An antibody aimed at this face of ferrous iron transport protein A, a small bacterial protein linked to iron uptake, meets a mixed surface. Strands offer a modest nonpolar patch around alanine, cysteine, valine and tyrosine side chains, and acidic residues crowd its edges. A flexible-looking stretch at the N-terminus adds a histidine, a leucine and exposed backbone. A binder must therefore cover greasy surface, answer negative charge, and avoid burying a polar group without a partner. The starting point was an antibody Fv, a VH and a VL domain, with residues numbered sequentially along each chain. Everything below, structures and outcomes alike, was computed from predicted models of the interface; nothing was measured.

Target, ferrous iron transport protein A: MSDQCHLACSLLELSPGQEGVVDTLEVEPEDNGRLLRLGLTPGRRITLMRKGHGCIISTAGARIAIDERLAAKIYIVREEEIRQ

Starting binder: VH: QVQLVQSGAEVKKPGASVKVSCKASGYTFSYYGISWVRQAPGQGIEWMGWIVPKNGLTNYAQKVQGRVTMTTDRSTSTAYMDLRSLRSDDTAVYYCARIQLKERSSGGFSVPISVWGQGTTVTVSS VL: DVVMTQSPLSLPVTLGQPASISCRSSQSLVNSNGNNLLNWFQQRPGQSPRRLIYKASIRASGVPDRFSGSGSGTDFTLKISRVEAEDVGFYYCMQGFESPLTFGGGTKVEIK

A model of the two together, with the target as the first chain:
Amino acid sequence: MSDQCHLACSLLELSPGQEGVVDTLEVEPEDNGRLLRLGLTPGRRITLMRKGHGCIISTAGARIAIDERLAAKIYIVREEEIRQ
Amino acid sequence: QVQLVQSGAEVKKPGASVKVSCKASGYTFSYYGISWVRQAPGQGIEWMGWIVPKNGLTNYAQKVQGRVTMTTDRSTSTAYMDLRSLRSDDTAVYYCARIQLKERSSGGFSVPISVWGQGTTVTVSS
Amino acid sequence: DVVMTQSPLSLPVTLGQPASISCRSSQSLVNSNGNNLLNWFQQRPGQSPRRLIYKASIRASGVPDRFSGSGSGTDFTLKISRVEAEDVGFYYCMQGFESPLTFGGGTKVEIK
């Protein structure tokens, strides 16, 4: 029911259940360090578990809550787009 | 981090061509598109077209259709805009910009701009 | 083509005072997800544009919180809560909803 990202899109633009790989973190340096410590780096595979104002994602068996401001700045390539 | 770096200023005569380059870094080039816009002296911003590096799909503004060719080189993460048959009213600062590509449920694509290049001044004078 | 209309065209403001810029589109910019695909860009003198606000209300990375965007559908507003000297320049709204991409005519913010 949503507009569909072709290529890269922000984490907020995924639907629950979709998987993808982190492409870029286009955030301030202090937020970048925090996301890195949570395991969110370019190349990391994630699954979107739940979406509201922010996001709950699953990565490496852990669930992580990402607020809306940060989720809008994390770019993901959906699994389907990677195969090309 | 995410950056678009354009080629240097050009001075051209009417009837010539110009090719502006736009080198991307800090992100995966093929996962985004590139739009070109221009801004004539003292004027607003005018869209020229966009290109998707992954498959070469282009969409050109009607005003420049037939005179513009947009290309990419994925191996160098570089986009190019070639404008031919230059006229004095083509004098402008030309910008490349990174876009996303979103298919609308109503059909067609939304192409929001996120990052701009530094600009390339092209002056066309006789 | 979607026509973007900005007002005012010129906005002289006293330092430390608020500024407000209006942008109207000739058609709704709301997508099927409920997002307004309206962007605001700042162009300081002699510089390229930079993104301030996207999706009508989300501040881009590095943008001070004195900038805020609001509005929905066809009517949008950019506000600067306390204008600083570095805010001088041109401000443009842009729709990325459909091709051709179209921009408002720009608003020149200057210190009076």

In the starting model, the VH did most of the work on the strands and the N-terminal loop. Y31 and Y32 in CDR-H1 lay near A8, D23, Y75 and V77 of the target, while CDR-H3 reached H6, E13 and E26. The VL met D3 through CDR-L1, and E13, E28 and A72 through CDR-L2 and its flanks.

The first step was VH Y32->I. Y32 sits in CDR-H1, where its ring packed against target A8, D23 and Y75 and its side chain hydrogen-bonded to D23. The variant was less likely to bind, by the model, and the starting design remained the best design so far. No trustworthy placement emerged for I32, so its new contacts cannot be described. Isoleucine keeps some greasy bulk but has neither an aromatic ring nor a polar group for D23, which probably explains the loss.

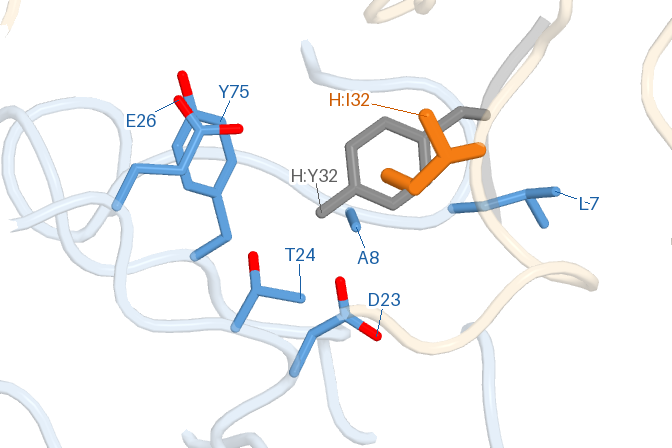
VH Y32->I beside target residues L7, A8, D23, T24, E26 and Y75, with the old side chain in gray, the new one in orange and the target's residues in blue. Each close-up shows one of several predicted models, with close polar atoms joined by dashes; a bond that most other predictions lack is treated as absent in the text.

Next came VH E103->F, in CDR-H3. E103 paired backbone to backbone with target Q4, and its side chain hydrogen-bonded to H6 and packed against it. The substitution was expected to hurt badly, and it was not kept. The model gave no reliable position for F103. A likely reason is that a large nonpolar ring replaced a charged side chain in a polar setting.

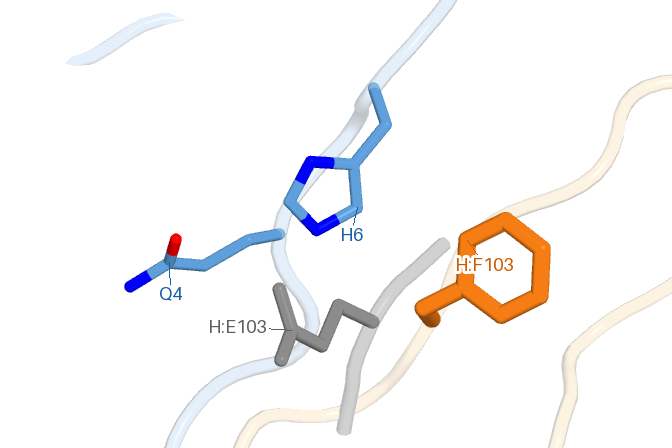
VH E103->F at target residues Q4 and H6.

The third step was VH Y27->L, at the start of CDR-H1. Y27 made only slight contact with target D23 and T24. Even so, the variant was far less likely to bind, by the model, and the starting design still stood. The predicted complex was too uncertain to show what L27 touched. The few contacts of the original tyrosine do not account for so large a drop.

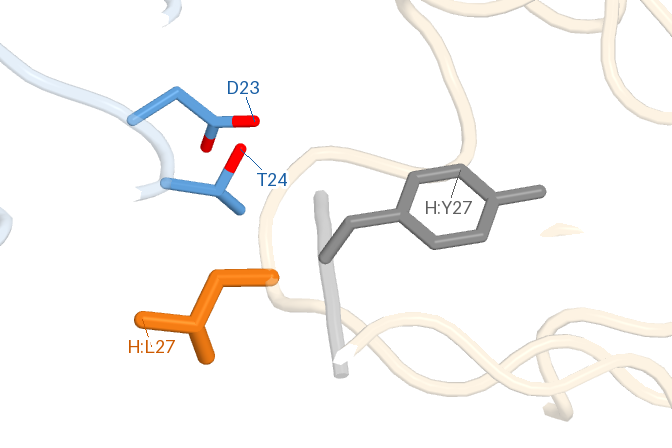
VH Y27->L near target residues D23 and T24, with the variant laid onto the earlier design's pose.

VH Y31->R followed, also in CDR-H1. Y31 shared a backbone-to-backbone hydrogen bond with target A8 and laid its side chain on V77. By the model, binding became much less likely, and the substitution was dropped. R31 had no dependable predicted placement. Arginine brings charge but no aromatic ring, a poor exchange next to a nonpolar valine, so lost aromatic packing is a reasonable inference.

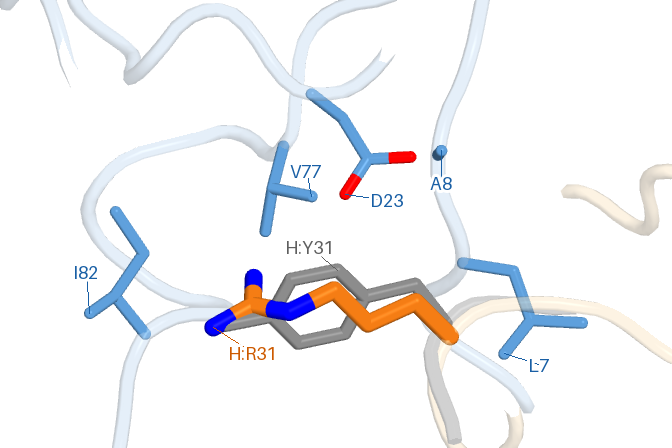
VH Y31->R with target residues L7, A8, D23, V77 and I82.

The next step joined two VH substitutions, N55->D + Q100->I. N55, in CDR-H2, had no steady contact with the target. Q100, in CDR-H3, hydrogen-bonded through its side chain to the backbone of A8 and to E13, and packed on Y75. The pair was more likely to bind, by the model, and became the best design so far. D55 now hydrogen-bonded to target H6, while I100 packed on C9 and Y75. Y31 gained packing on L7 but lost its backbone bond to A8. An acid beside a histidine and a greasy side chain on the nonpolar strand both make chemical sense, but the two changes came together, so neither can be given the credit.

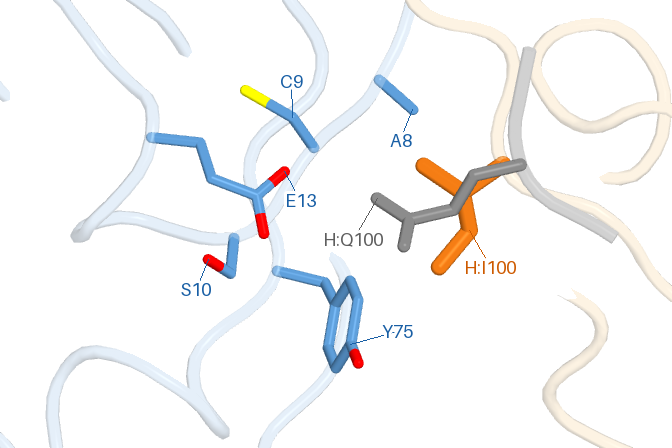
VH Q100->I, one of the two substitutions in this step, with target residues A8, C9, S10, E13 and Y75.

With D55 and I100 in place, VH Y32->N returned to CDR-H1. Y32 now packed on target A8, D23 and V77 and still hydrogen-bonded to D23. The variant was expected to hurt severely, so the D55 and I100 design was retained. N32 could not be placed with confidence. Asparagine is polar, as tyrosine's hydroxyl is, but it is small and has no ring; the probable cost is the lost aromatic surface.

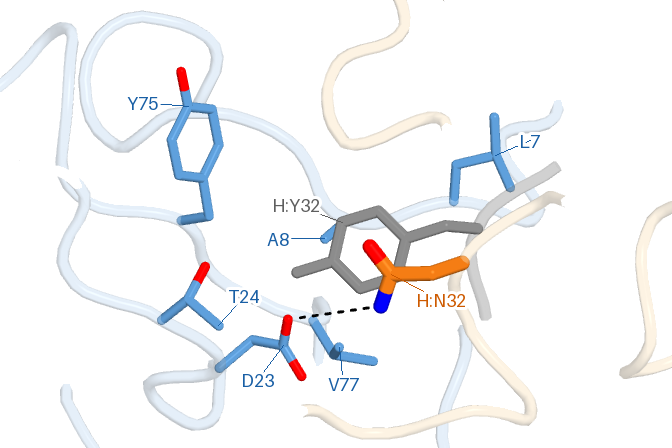
VH Y32->N with target residues L7, A8, D23, T24, Y75 and V77.

VH R98->Q changed the base of CDR-H3, where R98 formed a salt bridge with target E26. The result was far less likely to bind, by the model, and was set aside. No firm pose was found for Q98. Glutamine is polar but uncharged, so it cannot replace a salt bridge to an acid, and that lost charge pairing is the likeliest cause.

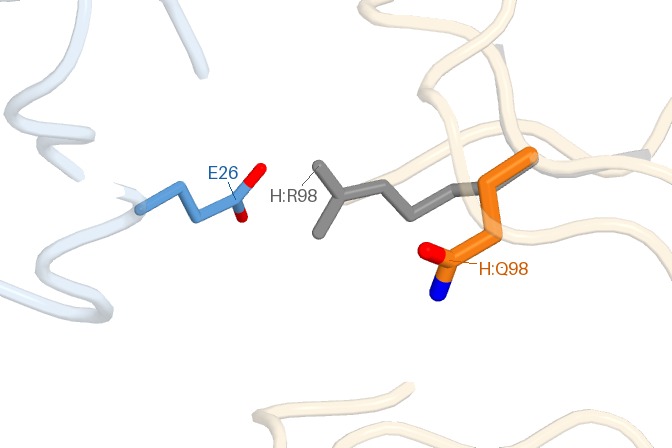
VH R98->Q at target residue E26, with the variant laid onto the earlier design's pose.

VH D55->L then tested the CDR-H2 position whose aspartate hydrogen-bonded to target H6. The substitution made binding less likely, by the model, and D55 stayed. L55 packed on L7, but the bond to H6 disappeared, as did VH F109's packing on H6 and a hydrogen bond from VL N31 to D3. The new greasy contact apparently did not repay the polar ones. This favors aspartate over leucine here, but it does not show that aspartate beats the original asparagine.

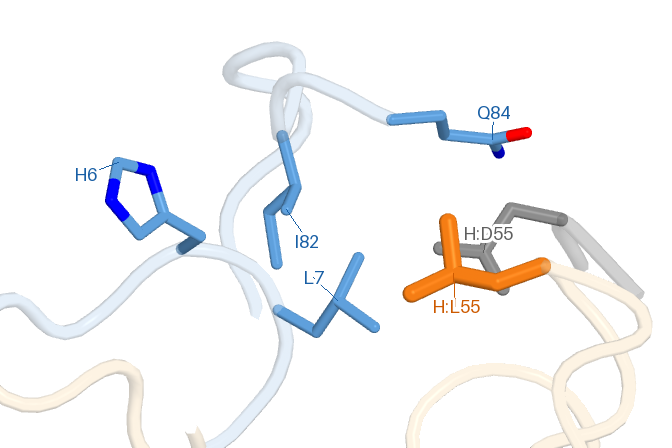
VH D55->L with target residues H6, L7, I82 and Q84.

The following step, VH L57->S, was also in CDR-H2. L57 only grazed target H6. The variant was expected to hurt, and the best design so far was unchanged. S57 had no lasting contact with the target, and neighboring D55 lost its hydrogen bond to H6. Replacing a greasy side chain with a small polar one may have disturbed this part of the loop, though the direct contact was too slight to prove it.

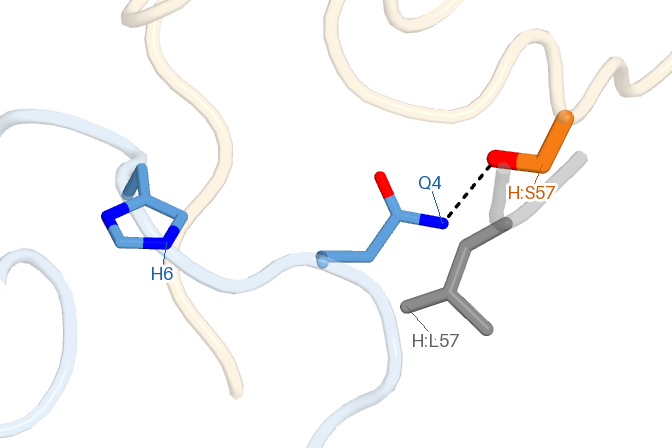
VH L57->S near target residues Q4 and H6.

VH S114->T lay near the end of CDR-H3, where S114 had no steady contact with the target. The variant was more likely to bind, by the model, and T114 joined D55 and I100 in the best design so far. T114 just reached Y75. Threonine adds one methyl group to serine while keeping the hydroxyl, and that small nonpolar addition beside a tyrosine is a plausible, if thin, explanation.

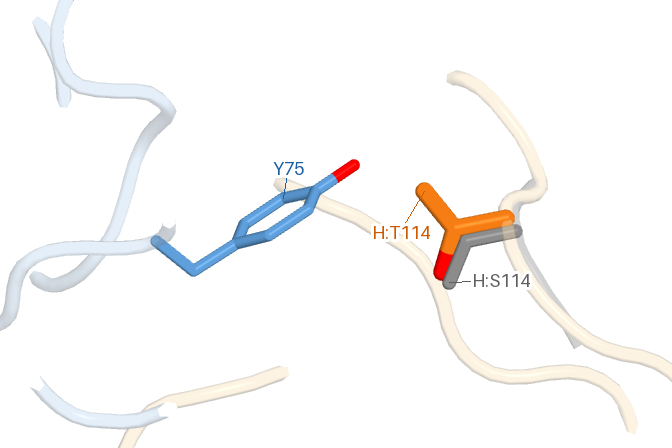
VH S114->T beside target residue Y75.

VH T28->S moved to CDR-H1. Both the backbone and the side chain of T28 hydrogen-bonded to target D23. The substitution was expected to help, and S28 was carried forward. The new residue kept both bonds to D23, and the only other listed difference was a loss, VL N33's packing on D3. The contacts therefore show that serine is an adequate stand-in for threonine, but not why it should be better.

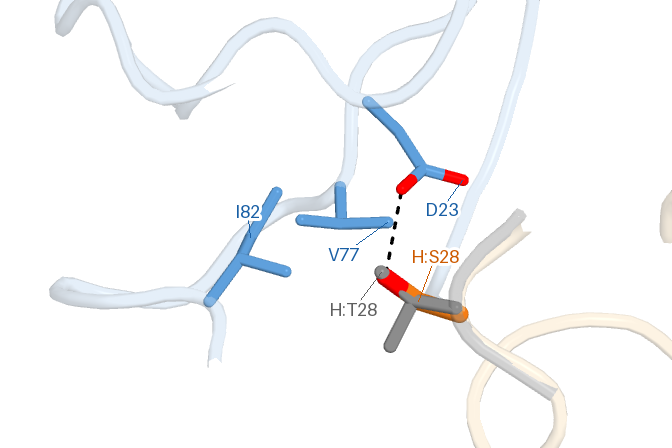
VH T28->S with target residues D23, V77 and I82.

At the next step, VH Y31->I again altered the tyrosine in CDR-H1, which by now packed on target L7, V77 and E79. The variant was much less likely to bind, by the model, and Y31 was kept. I31 still packed on L7 and V77, and it added A8 but gave up E79. VH S105 gained a hydrogen bond to D3, while I100 lost its packing on C9. Because isoleucine preserved much of the nonpolar contact, grease alone seems insufficient; as with arginine, what was missing was the aromatic ring.

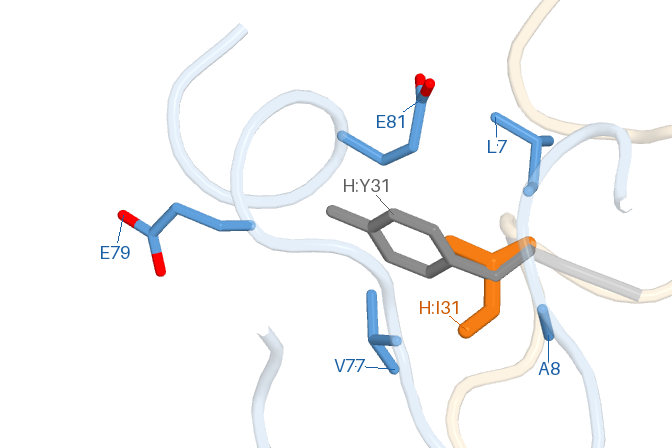
VH Y31->I with target residues L7, A8, V77, E79 and E81.

VH L101->K was made in the middle of CDR-H3. L101 paired with target H6 backbone to backbone and packed its side chain on the same residue. The substitution was expected to hurt greatly, and it was not carried forward. K101 formed a salt bridge with E13, and VH R104 formed another with D3, but the whole binder shifted. Both contacts of L101 with H6 were gone, as were V2's packing on E26, Y31's on L7 and Y32's on Y75. Swapping a nonpolar anchor for a charge probably traded a good fit for attractions that could not make up for it.

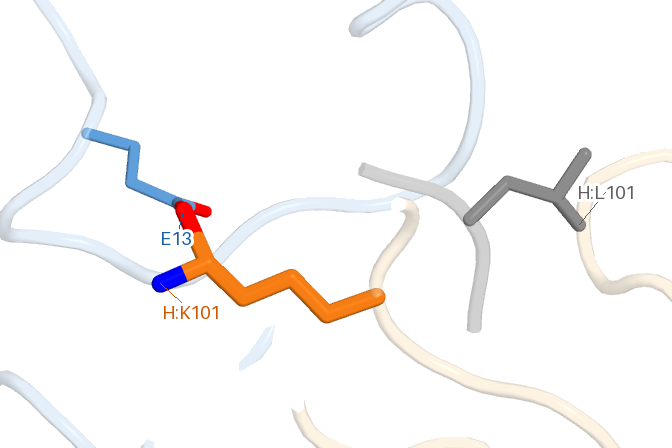
VH L101->K at target residue E13, with the old binder laid onto the new pose.

VH Y32->S came next, at the CDR-H1 tyrosine that packed on target A8, D23 and Y75 and hydrogen-bonded to D23. Binding became far less likely, by the model, so Y32 remained. S32 held no steady contact. R98 picked up a salt bridge with D23, and Y31 moved onto E81 and I82, but V2 lost E26, I100 lost C9, and VL Y54 lost its bond to the backbone of A72. Serine has a hydroxyl but almost no surface, which fits the view that this site needs a large aromatic side chain.

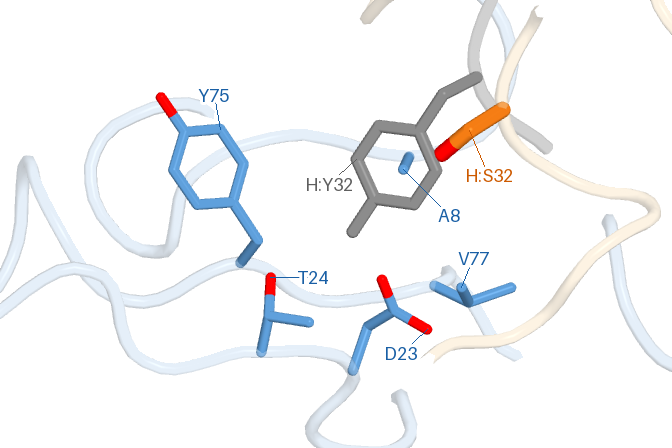
VH Y32->S with target residues A8, D23, T24, Y75 and V77.

VH K102->Q changed CDR-H3 where K102 packed along target D3, Q4 and E13. The variant was more likely to bind, by the model, and Q102 entered the best design so far. Q102 touched only E13, but I100 also came to pack on E13, and VL I58 on E68. Losing a positive charge near acids would not ordinarily be expected to help. K102 had no salt bridge in the design just before this step, so little may have been given up, but the contacts do not fully explain the gain.

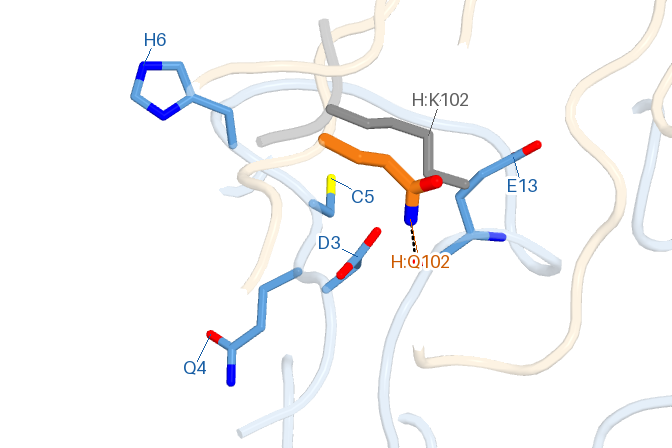
VH K102->Q with target residues D3, Q4, C5, H6 and E13.

VH E103->K revisited CDR-H3, where E103 still joined Q4 through the backbone and met H6 with its side chain. The prediction was essentially level with the best design so far, which was left as it was. K103 kept the backbone pairing with Q4 but lost the side chain's contacts with H6. Elsewhere, Y31 lost packing on E79, and S105 lost a bond to the backbone of M1. The retained backbone link may be what matters most here, with a polar side chain of either charge tolerated.

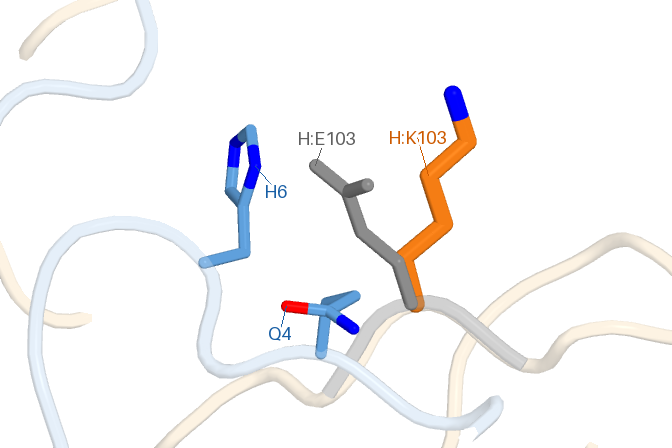
VH E103->K at target residues Q4 and H6.

VH I100->E then altered the CDR-H3 isoleucine, which packed on target A8, C9, E13 and Y75. The variant was far less likely to bind, by the model, and I100 was retained. E100 could not be located reliably. Putting a negative charge on a nonpolar patch, close to the acidic E13, is a likely cause of the loss.

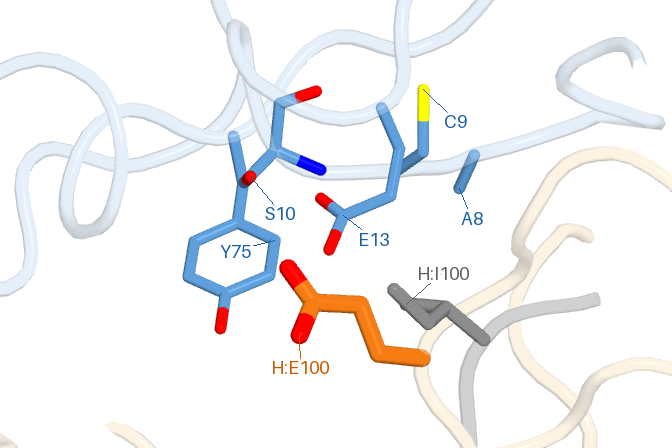
VH I100->E with target residues A8, C9, S10, E13 and Y75, with the variant laid onto the earlier design's pose.

VL S61->R turned to the light chain. S61, in CDR-L2, hydrogen-bonded through its side chain to the backbone of E26 and to E28, and it packed on K73. The variant was about as likely to bind, by the model, and S61 was kept. R61 packed on E26 and V27 and hydrogen-bonded to the backbone of V27. The new contacts seem to have replaced the old ones without improving on them; no salt bridge to the nearby acids appeared.

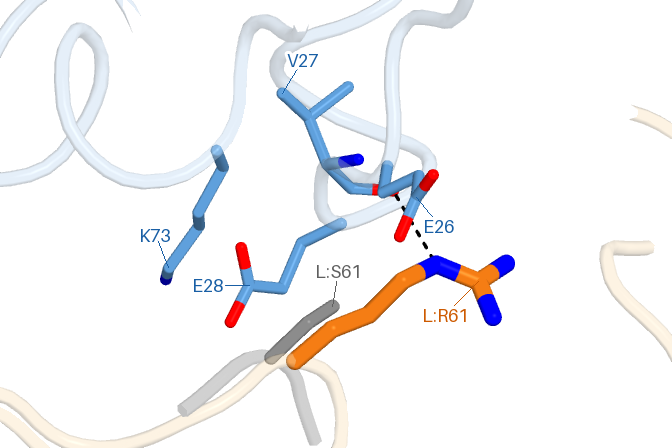
VL S61->R with target residues E26, V27, E28 and K73.

The overall best was the design reached with VH K102->Q. It differs from the start by T28->S + N55->D + Q100->I + K102->Q + S114->T, all in the VH, and it was far more likely to bind than the starting design, by the model, with a confidently predicted interface.

Best design: VH: QVQLVQSGAEVKKPGASVKVSCKASGYSFSYYGISWVRQAPGQGIEWMGWIVPKDGLTNYAQKVQGRVTMTTDRSTSTAYMDLRSLRSDDTAVYYCARIILQERSSGGFSVPITVWGQGTTVTVSS VL: DVVMTQSPLSLPVTLGQPASISCRSSQSLVNSNGNNLLNWFQQRPGQSPRRLIYKASIRASGVPDRFSGSGSGTDFTLKISRVEAEDVGFYYCMQGFESPLTFGGGTKVEIK

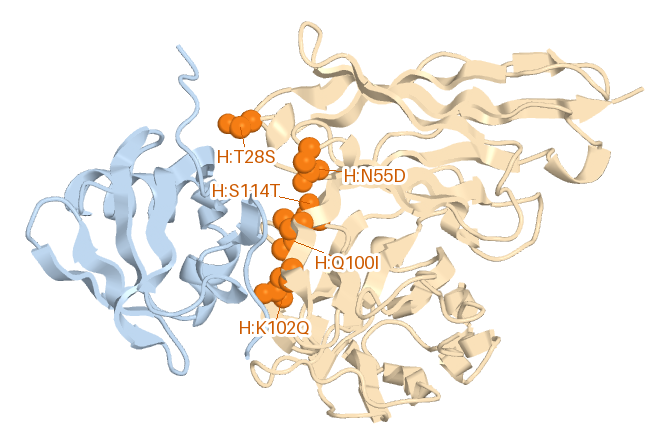
The whole final complex, with the target in pale blue, the binder in pale orange and the side chains that differ from the start as orange spheres.

For this target, the predictions favor a VH that sets aromatic and greasy side chains on the strands and polar or charged ones at the edges. In CDR-H1, tyrosine was preferred at 31 and 32. At 32, isoleucine, asparagine and serine all fell short, since none combines a ring with a polar group for D23; at 31, neither charge nor plain grease sufficed. Y27 also appeared important, for reasons its contacts do not reveal. Position 28 suits a small hydroxyl residue beside D23, with serine predicted better than threonine.

In CDR-H3, R98 should keep its positive charge for E26, and L101 its nonpolar side chain against H6. Position 100 should avoid a negative charge near E13. Isoleucine fits the patch of A8, C9 and Y75, although its advantage over glutamine was seen only together with N55->D. Glutamine was favored over lysine at 102, threonine over serine at 114, and position 103 accepted glutamate or lysine but not phenylalanine. In CDR-H2, aspartate at 55 was preferred to leucine, and leucine at 57 to serine.

The VL was hardly tested: position 61 took serine or arginine equally well, while the modelled contacts of N31 and S32 with D3, and of K55 with E13, remain sensible ones to preserve. Above all, the predictions warn against trading a well-packed aromatic or nonpolar anchor for a new charge, even where an acid lies within reach.